# Mutating a minibinder against a bacterial ferredoxin

The target was a bacterial YfhL family 4Fe-4S dicluster ferredoxin.

Target sequence: MHWQRNSTYPKDSWERKVKQPGQESCEEGKRMALKITDECISCGACEPDCPNQAITEGDTIYVIDPDRCTECVGSHESSRCVDVCPVDCCVPDSDHEETKEQLLAKWRSLHPGEEPAAGTY

Starting binder: GLRELFRIVRELAKKEFKSDLELFREFFRRLRRRFRGRFDSEFLRRLKRHYKRFYERFVEQVEREREEGLSEREFLRFLLRPDNRFMLDYVRRQ

Computed backbone of the complex, before any changes:
């Protein structure tokens, strides 16, 4: 029993900490605007579920407007477009990193006079 | 319904596309326009589960229509396969 507990794993007395790859875990909560890859099948499933109307039909595939995308901060606990996409083509856009505070501020600007849903920020 | 879905297949068979993916994108554009424009959650869940097989087999149906023609009966048989039934169920609700 105790051997399998996490308490026994960590503390072999000399046991090194694994190299600091775990420090990026503090950064794992960092948010990024989403983008749609060229795997999109143009089904349109993502557009009506977007709470900020960030998604429109482009010439060949759907497109996410990063100025309107909050990753659903303010409206939902998870990104709706990621959840509904049948081909999983809604992915993080590393060119548009935003903090949760920035995303919430964007959400408030898009939803004046509304309060964000509990648990979404 | 089924007749309108089959009509989409015949329309796609009359066109040439840069890729099978572009053919499939056009299929979804036409499907959205003819069948209320929005897919319910049950359809999307089953589409996600069956997408890869449905995609490959649907493209084959369009090619068969181009080369030899499909009957409505043959197309219905295609839709009755377990991996494709979600599409038949969807259009029947329309």
């Amino acid at each position: 029993m105790h051997w399998q507990r996490n308490s026994t794993y960590p503390k072999d007395s000399w046991e090194r900490k694994v190299k600091q790859p775990g420090q990026e875990s503090c950064e794992e909560g960092k948010r990024m605007a989403l983008k749609i890859t060229d795997e999109c099948i143009s089904c349109g499933a993502c557009e009506p579920d977007c709470p900020n109307q960030a998604i429109t039909e482009g010439d060949t595939i759907y497109v996410i407007d990063p100025d309107r995308c909050t990753e659903c901060v303010g409206s939902h606990e998870s990104s709706r477009c990621v959840d509904v996409c049948p081909v999983d083509c809604c992915v993080p856009d590393s060119d548009h990193e935003e903090t949760k505070e920035q995303l919430l501020a964007k959400w408030r600007s898009l939803h004046p006079g509304e309060e964000p849903a509990a648990g979404t920020y | 319904g089924l007749r309108e879905l089959f009509r989409i297949v015949r329309e796609l068979a009359k066109k040439e596309f840069k890729s099978d993916l572009e053919l499939f994108r056009e299929f979804f554009r036409r499907l959205r326009r003819r069948f209320r424009g929005r897919f319910d959650s049950e359809f999307l869940r089953r589409l996600k589960r069956h997408y890869k097989r449905f995609y490959e087999r649907f493209v084959e149906q369009v090619e068969r229509e181009r080369e030899e023609g499909l009957s409505e009966r043959e197309f219905l048989r295609f839709l009755l396969r377990p991996d494709n039934r979600f599409m038949l169920d969807y259009v029947r609700r329309q």

Every structure and binding outcome here comes from a computed prediction, not a measurement.

## Round 1: L21Y, R29S, K48V

The predicted grip of the L21Y/R29S/K48V variant loosened sharply against the starting design, and no reliable pose emerged. Binder L21 had only grazed the target, whereas R29 and K48 had formed salt bridges with target E57 and D88. Losing both charges plausibly hurt, though the bulkier tyrosine may have contributed.

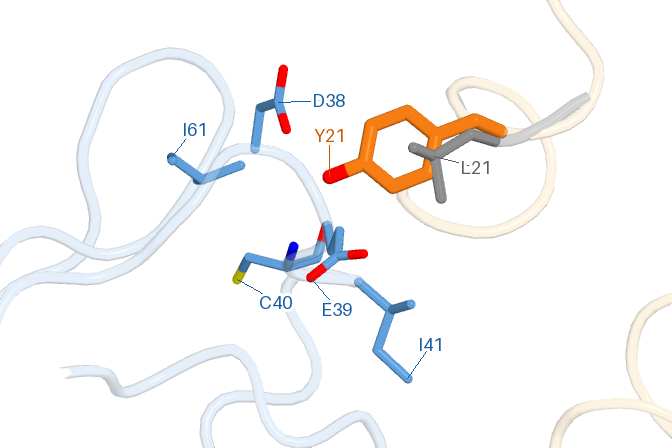
L21Y overlaid on the earlier pose near target D38, C40 and I41, with the old side chain gray, the new orange and target residues blue. In every panel, a dashed line is a polar contact in that particular model; the text counts only contacts that most of the models share.

## Round 2: R29Q, F39I

The binder bearing R29Q and F39I was predicted to stick less well than the start. Neutral Q29 lost the salt bridge to target E57 and the hydrogen bond to the T60 backbone. Binder I39 scarcely reached target C43, where the phenylalanine had rested, and binder R38 left target P48.

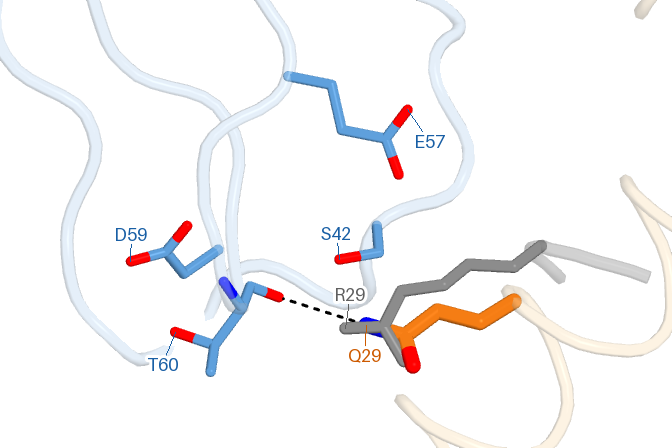
R29Q beside target S42, E57, D59 and T60.

## Round 3: R25Y, R32K

When R25Y and R32K went in, predicted affinity fell steeply, leaving no convincing pose. Binder R25 had hydrogen-bonded to the target backbone at D38 and C40, while R32 had engaged target S42, C43, E57 and Y62. Neither replacement offers arginine's fan of hydrogen-bond donors, a likely handicap.

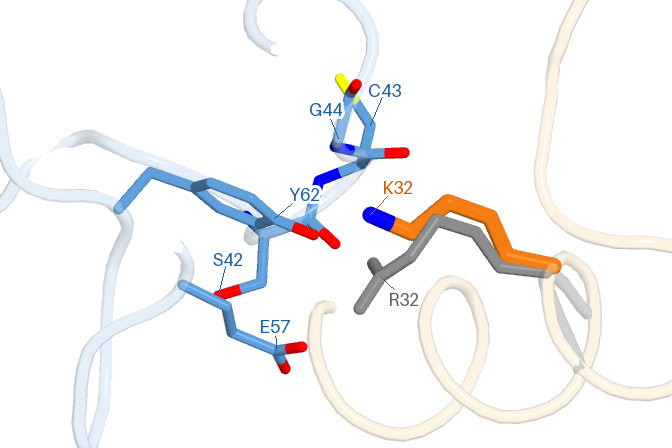
R32K overlaid on the earlier pose near target S42, E57 and Y62.

## Round 4: R25L, F39V

With R25L and F39V introduced, computed affinity dropped far below the start's, and the binder could not be placed reliably. Leucine's side chain cannot make the hydrogen bonds of binder R25, and valine may be too short to cover target C43.

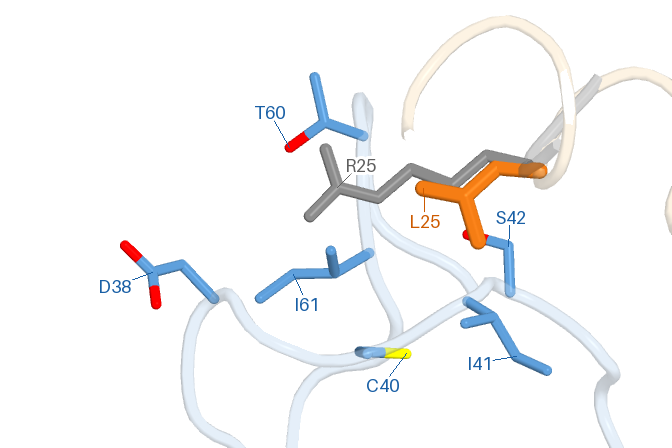
R25L overlaid on the earlier pose near target D38, C40 and I41.

## Round 5: K48R

As for K48R, the modelled binder held the target more tightly and became the current lead. Arginine kept the lysine's packing against target P86 and its salt bridge with D88, and added hydrogen bonds to the target backbone at D83 and C85. The broader guanidinium group apparently served the acid and the backbone at once.

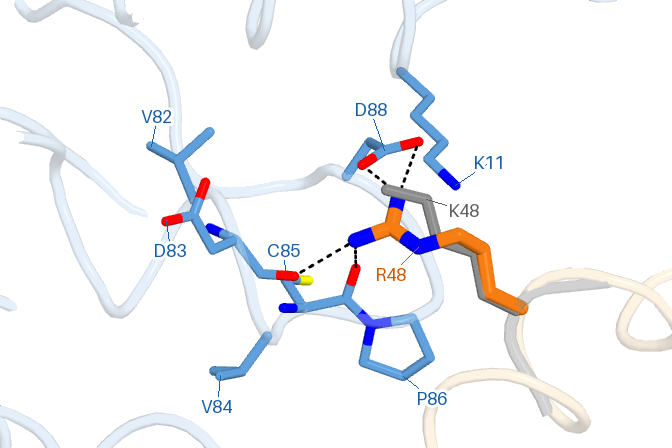
K48R near target D83, C85, P86 and D88, with the old binder overlaid on the new pose.

## Round 6: R32Q

Grafting R32Q onto the current lead greatly loosened its predicted grip. Glutamine hydrogen-bonded to the target's C43 backbone but gave up the E57 salt bridge and the bonds to S42 and Y62. This lone mutation suggested that the site needs arginine's reach and charge.

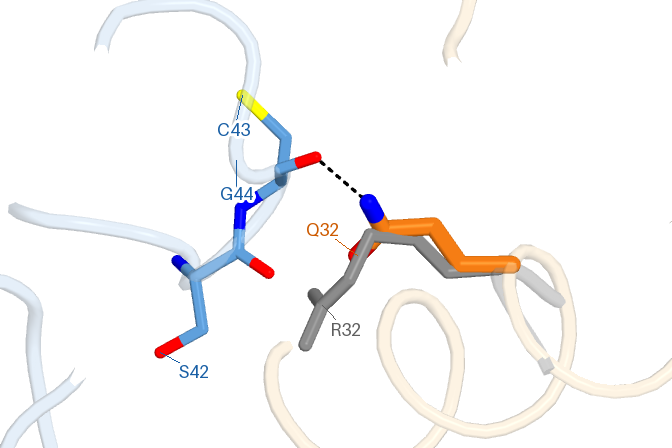
R32Q near target S42, C43 and G44, with the old binder overlaid on the new pose.

## Round 7: R32Q, L47K

The modelled grip of the R32Q/L47K variant was far weaker than the current lead's, with no dependable pose. Lysine put a charge where binder L47 had lain against target P86, but R32Q was so costly alone that the lysine's effect could not be read.

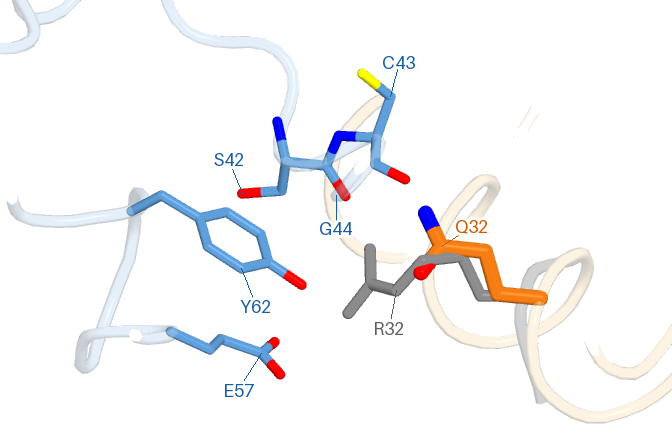
R32Q overlaid on the earlier pose near target S42, E57 and Y62.

## Round 8: F39Y, E60D

The binder carrying F39Y and E60D was predicted to stick better, and both mutations joined K48R in the current lead. Binder Y39 kept a ring against target C43, added a hydrogen bond to its backbone and reached target A45. Binder position 60 made no lasting contact either way, so tyrosine was the likelier contributor, though it was never tested alone.

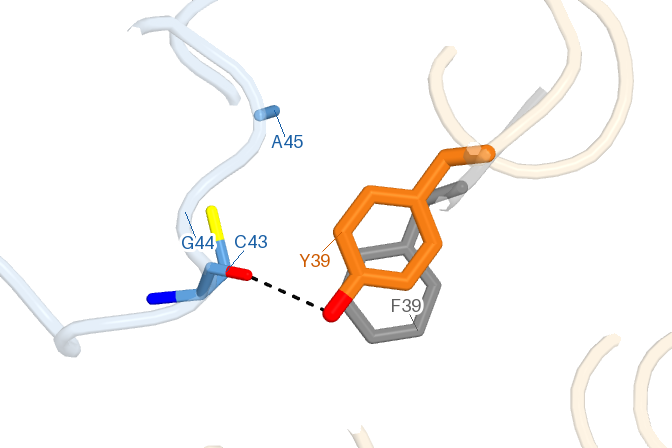
F39Y beside target C43, G44 and A45.

## Round 9: K18E, L44H, R57D

When K18E, L44H and R57D were put in, predicted affinity fell. Binder positions 18 and 57 stayed off the interface, and H44 sat against target A45 as leucine had. Binder Y39, however, lost its hold on target C43 and A45, suggesting an indirect cost.

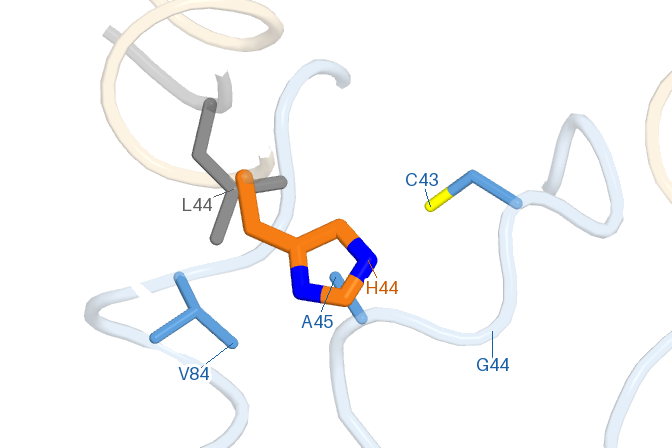
L44H beside target C43, G44, A45 and V84.

## Round 10: R25F, F28I, R29K

With R25F, F28I and R29K introduced, computed affinity plunged and the pose became uncertain. The mutations removed two arginines that had bonded to the target backbone, along with the ring covering target I41, S42 and C43. Their separate costs could not be untangled.

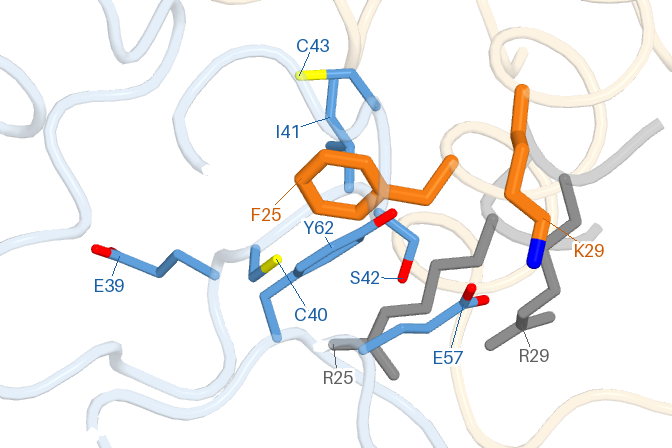
R25F and R29K overlaid on the earlier pose near target C40, I41, S42 and E57.

## Round 11: R29N, R32N, R38F

For R29N, R32N and R38F together, the prediction was much looser binding, without a trustworthy pose. Binder R29 and R32 had paired with target E57, and binder R38 with target D49. Neutral replacements presumably left those acids without partners.

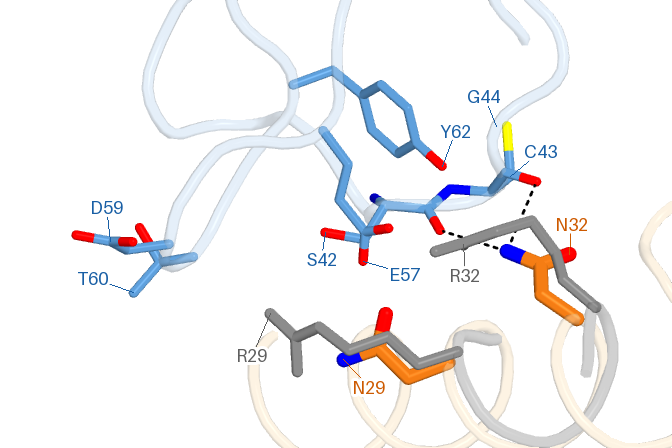
R32N and R29N near target S42, E57, T60 and Y62.

## Round 12: L44H

Adding L44H alone to the current lead loosened its predicted grip. Histidine still touched target A45, and new packing appeared elsewhere, including binder Y39 against target P48. But Y39 lost its bond to the target's C43 backbone, while binder R25 and R38 left target I61 and P48, respectively. Those losses apparently outweighed the gains.

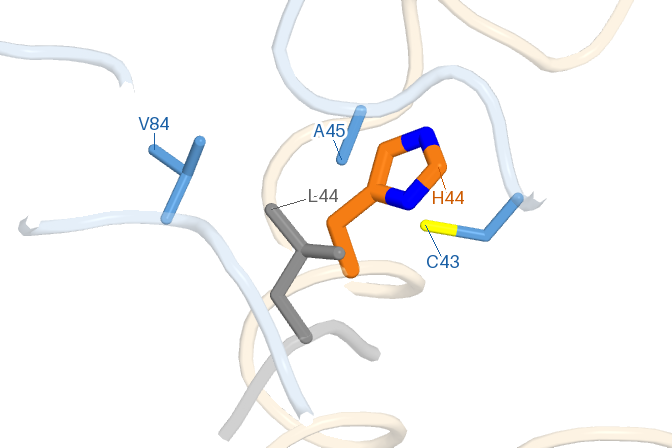
L44H beside target C43, A45 and V84.

## Round 13: F24M, K52A

The computed grip of the F24M/K52A variant slackened drastically, and no credible pose remained. Binder F24 had leaned on target I41, while K52 had no persistent partner. Losing the ring may have mattered, but these contacts did not explain so large a drop.

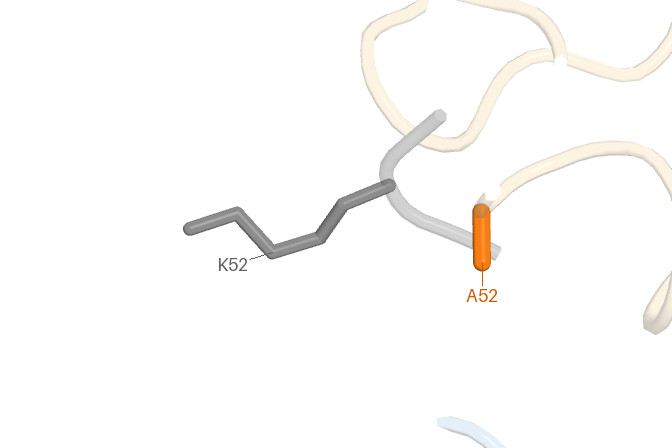
K52A overlaid on the earlier pose, with no target residue close enough to draw.

## Round 14: F24M, L44H, R81E

The binder bearing F24M, L44H and R81E was predicted to stick better than the current lead, and all three were carried forward. Binder M24 only brushed target I41, H44 stayed against target A45, and position 81 remained off the interface. The pose shifted: binder L21 settled onto target I41, and Y39 exchanged its bond to target C43 for packing on P48 and a hydrogen bond to D49.

L44H had hurt alone, with many of the same contact changes, and F24M had belonged to a much weaker variant. The gain therefore seemed to depend on the combination, perhaps through the new bond to target D49.

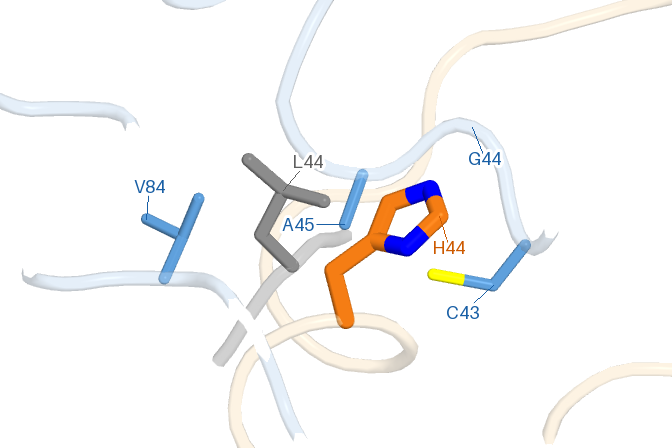
L44H near target C43, G44, A45 and V84.

## Round 15: K52A

When K52A went into the new lead, predicted affinity held about level, and the mutation was not kept. The lysine had only skimmed target P86, so alanine had little contact to lose. Both mutations from round 13 had now been tolerated together, suggesting that their earlier cost depended on the surrounding sequence.

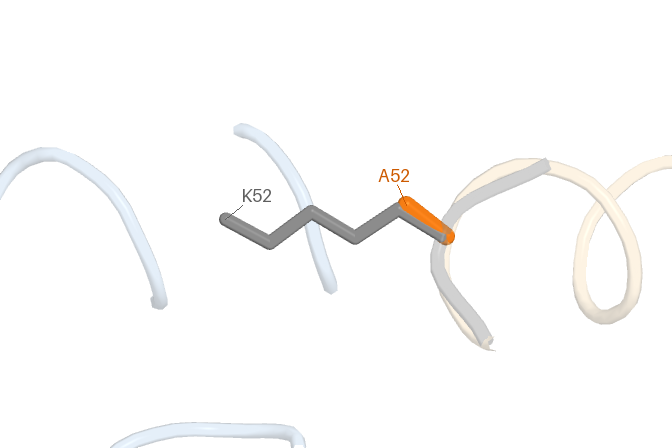
K52A with the old binder overlaid on the new pose and no target residue close enough to draw.

## Round 16: R25Q, Y39H, K52W

With R25Q, Y39H and K52W introduced, computed affinity stayed roughly steady, and the current lead stood. Binder Q25 kept the backbone bond to target C40 but lost the one to D38. Binder H39 stayed on target P48 without bonding to D49, while W52 gained packing against target V87, possibly offsetting those losses. Unlike the leucine and aromatic residues tried at binder position 25, glutamine is slender and polar, which may explain its tolerance.

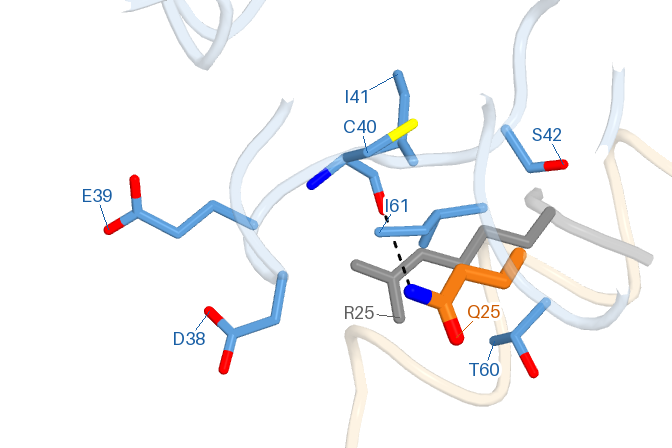
R25Q beside target D38, C40, I41 and S42.

## Round 17: H44M

With H44M, the modelled binder held the target more loosely, so histidine stayed. Methionine still lay against target A45, but binder Y39 returned to the target's C43 backbone, abandoning P48 and D49, and binder L47 lost target C43. Position 44 seemed to act mainly through the placement of its neighbours.

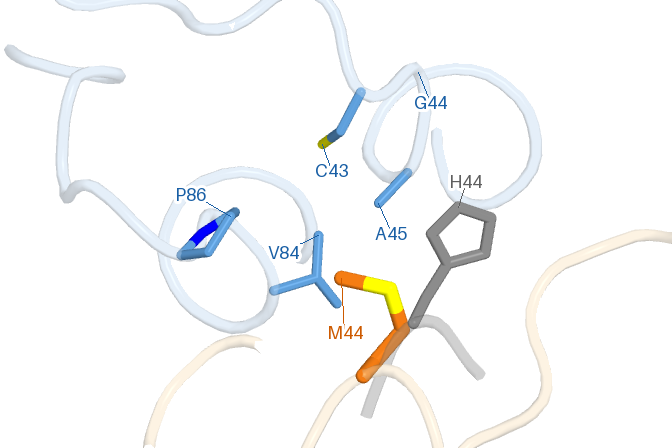
H44M beside target C43, A45, V84 and P86.

## The final design and what the target wants

The best design came from round 14 and was predicted to bind far better than the start. It carried F24M, F39Y, L44H, K48R, E60D and R81E.

Final binder: GLRELFRIVRELAKKEFKSDLELMREFFRRLRRRFRGRYDSEFHRRLRRHYKRFYERFVDQVEREREEGLSEREFLRFLLEPDNRFMLDYVRRQ

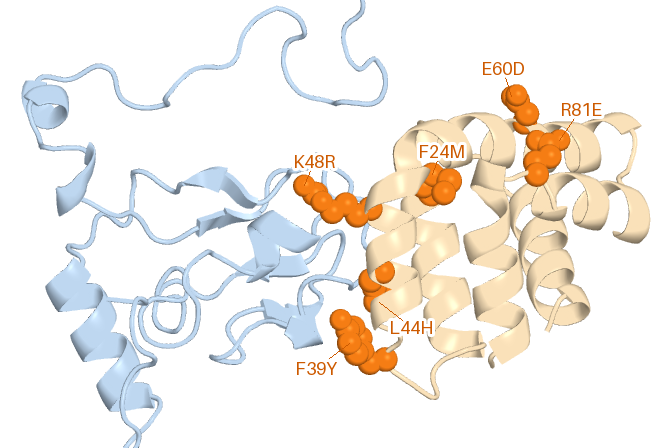
The final complex, with the target pale blue, the binder pale orange and side chains that differ from the start as orange spheres.

The predictions favor arginines that reach the target's acids and exposed backbone. The clearest cases are binder R32, spanning target S42, C43, E57 and Y62, and binder R48, linking target D83, C85 and D88. Binder R25 and R29 add backbone bonds, although they were only changed alongside other positions, and glutamine was tolerated at 25 in one combination.

Around these, the models favor hydrophobic and aromatic packing: binder L21, F28 and Y51 on target I41, and binder L47 and Y51 on target P86. Binder position 39 appears to want a ring that can hydrogen-bond, with tyrosine in the best design. Histidine at 44 was favored only in the company of M24 and E81.

The predictions argue against neutralizing binder R32 and, less directly, against replacing R29, putting leucine or aromatics at 25, or shrinking 39 to a branched aliphatic residue. They also favor retesting a mutation once the pose has moved, since its effect can change with context.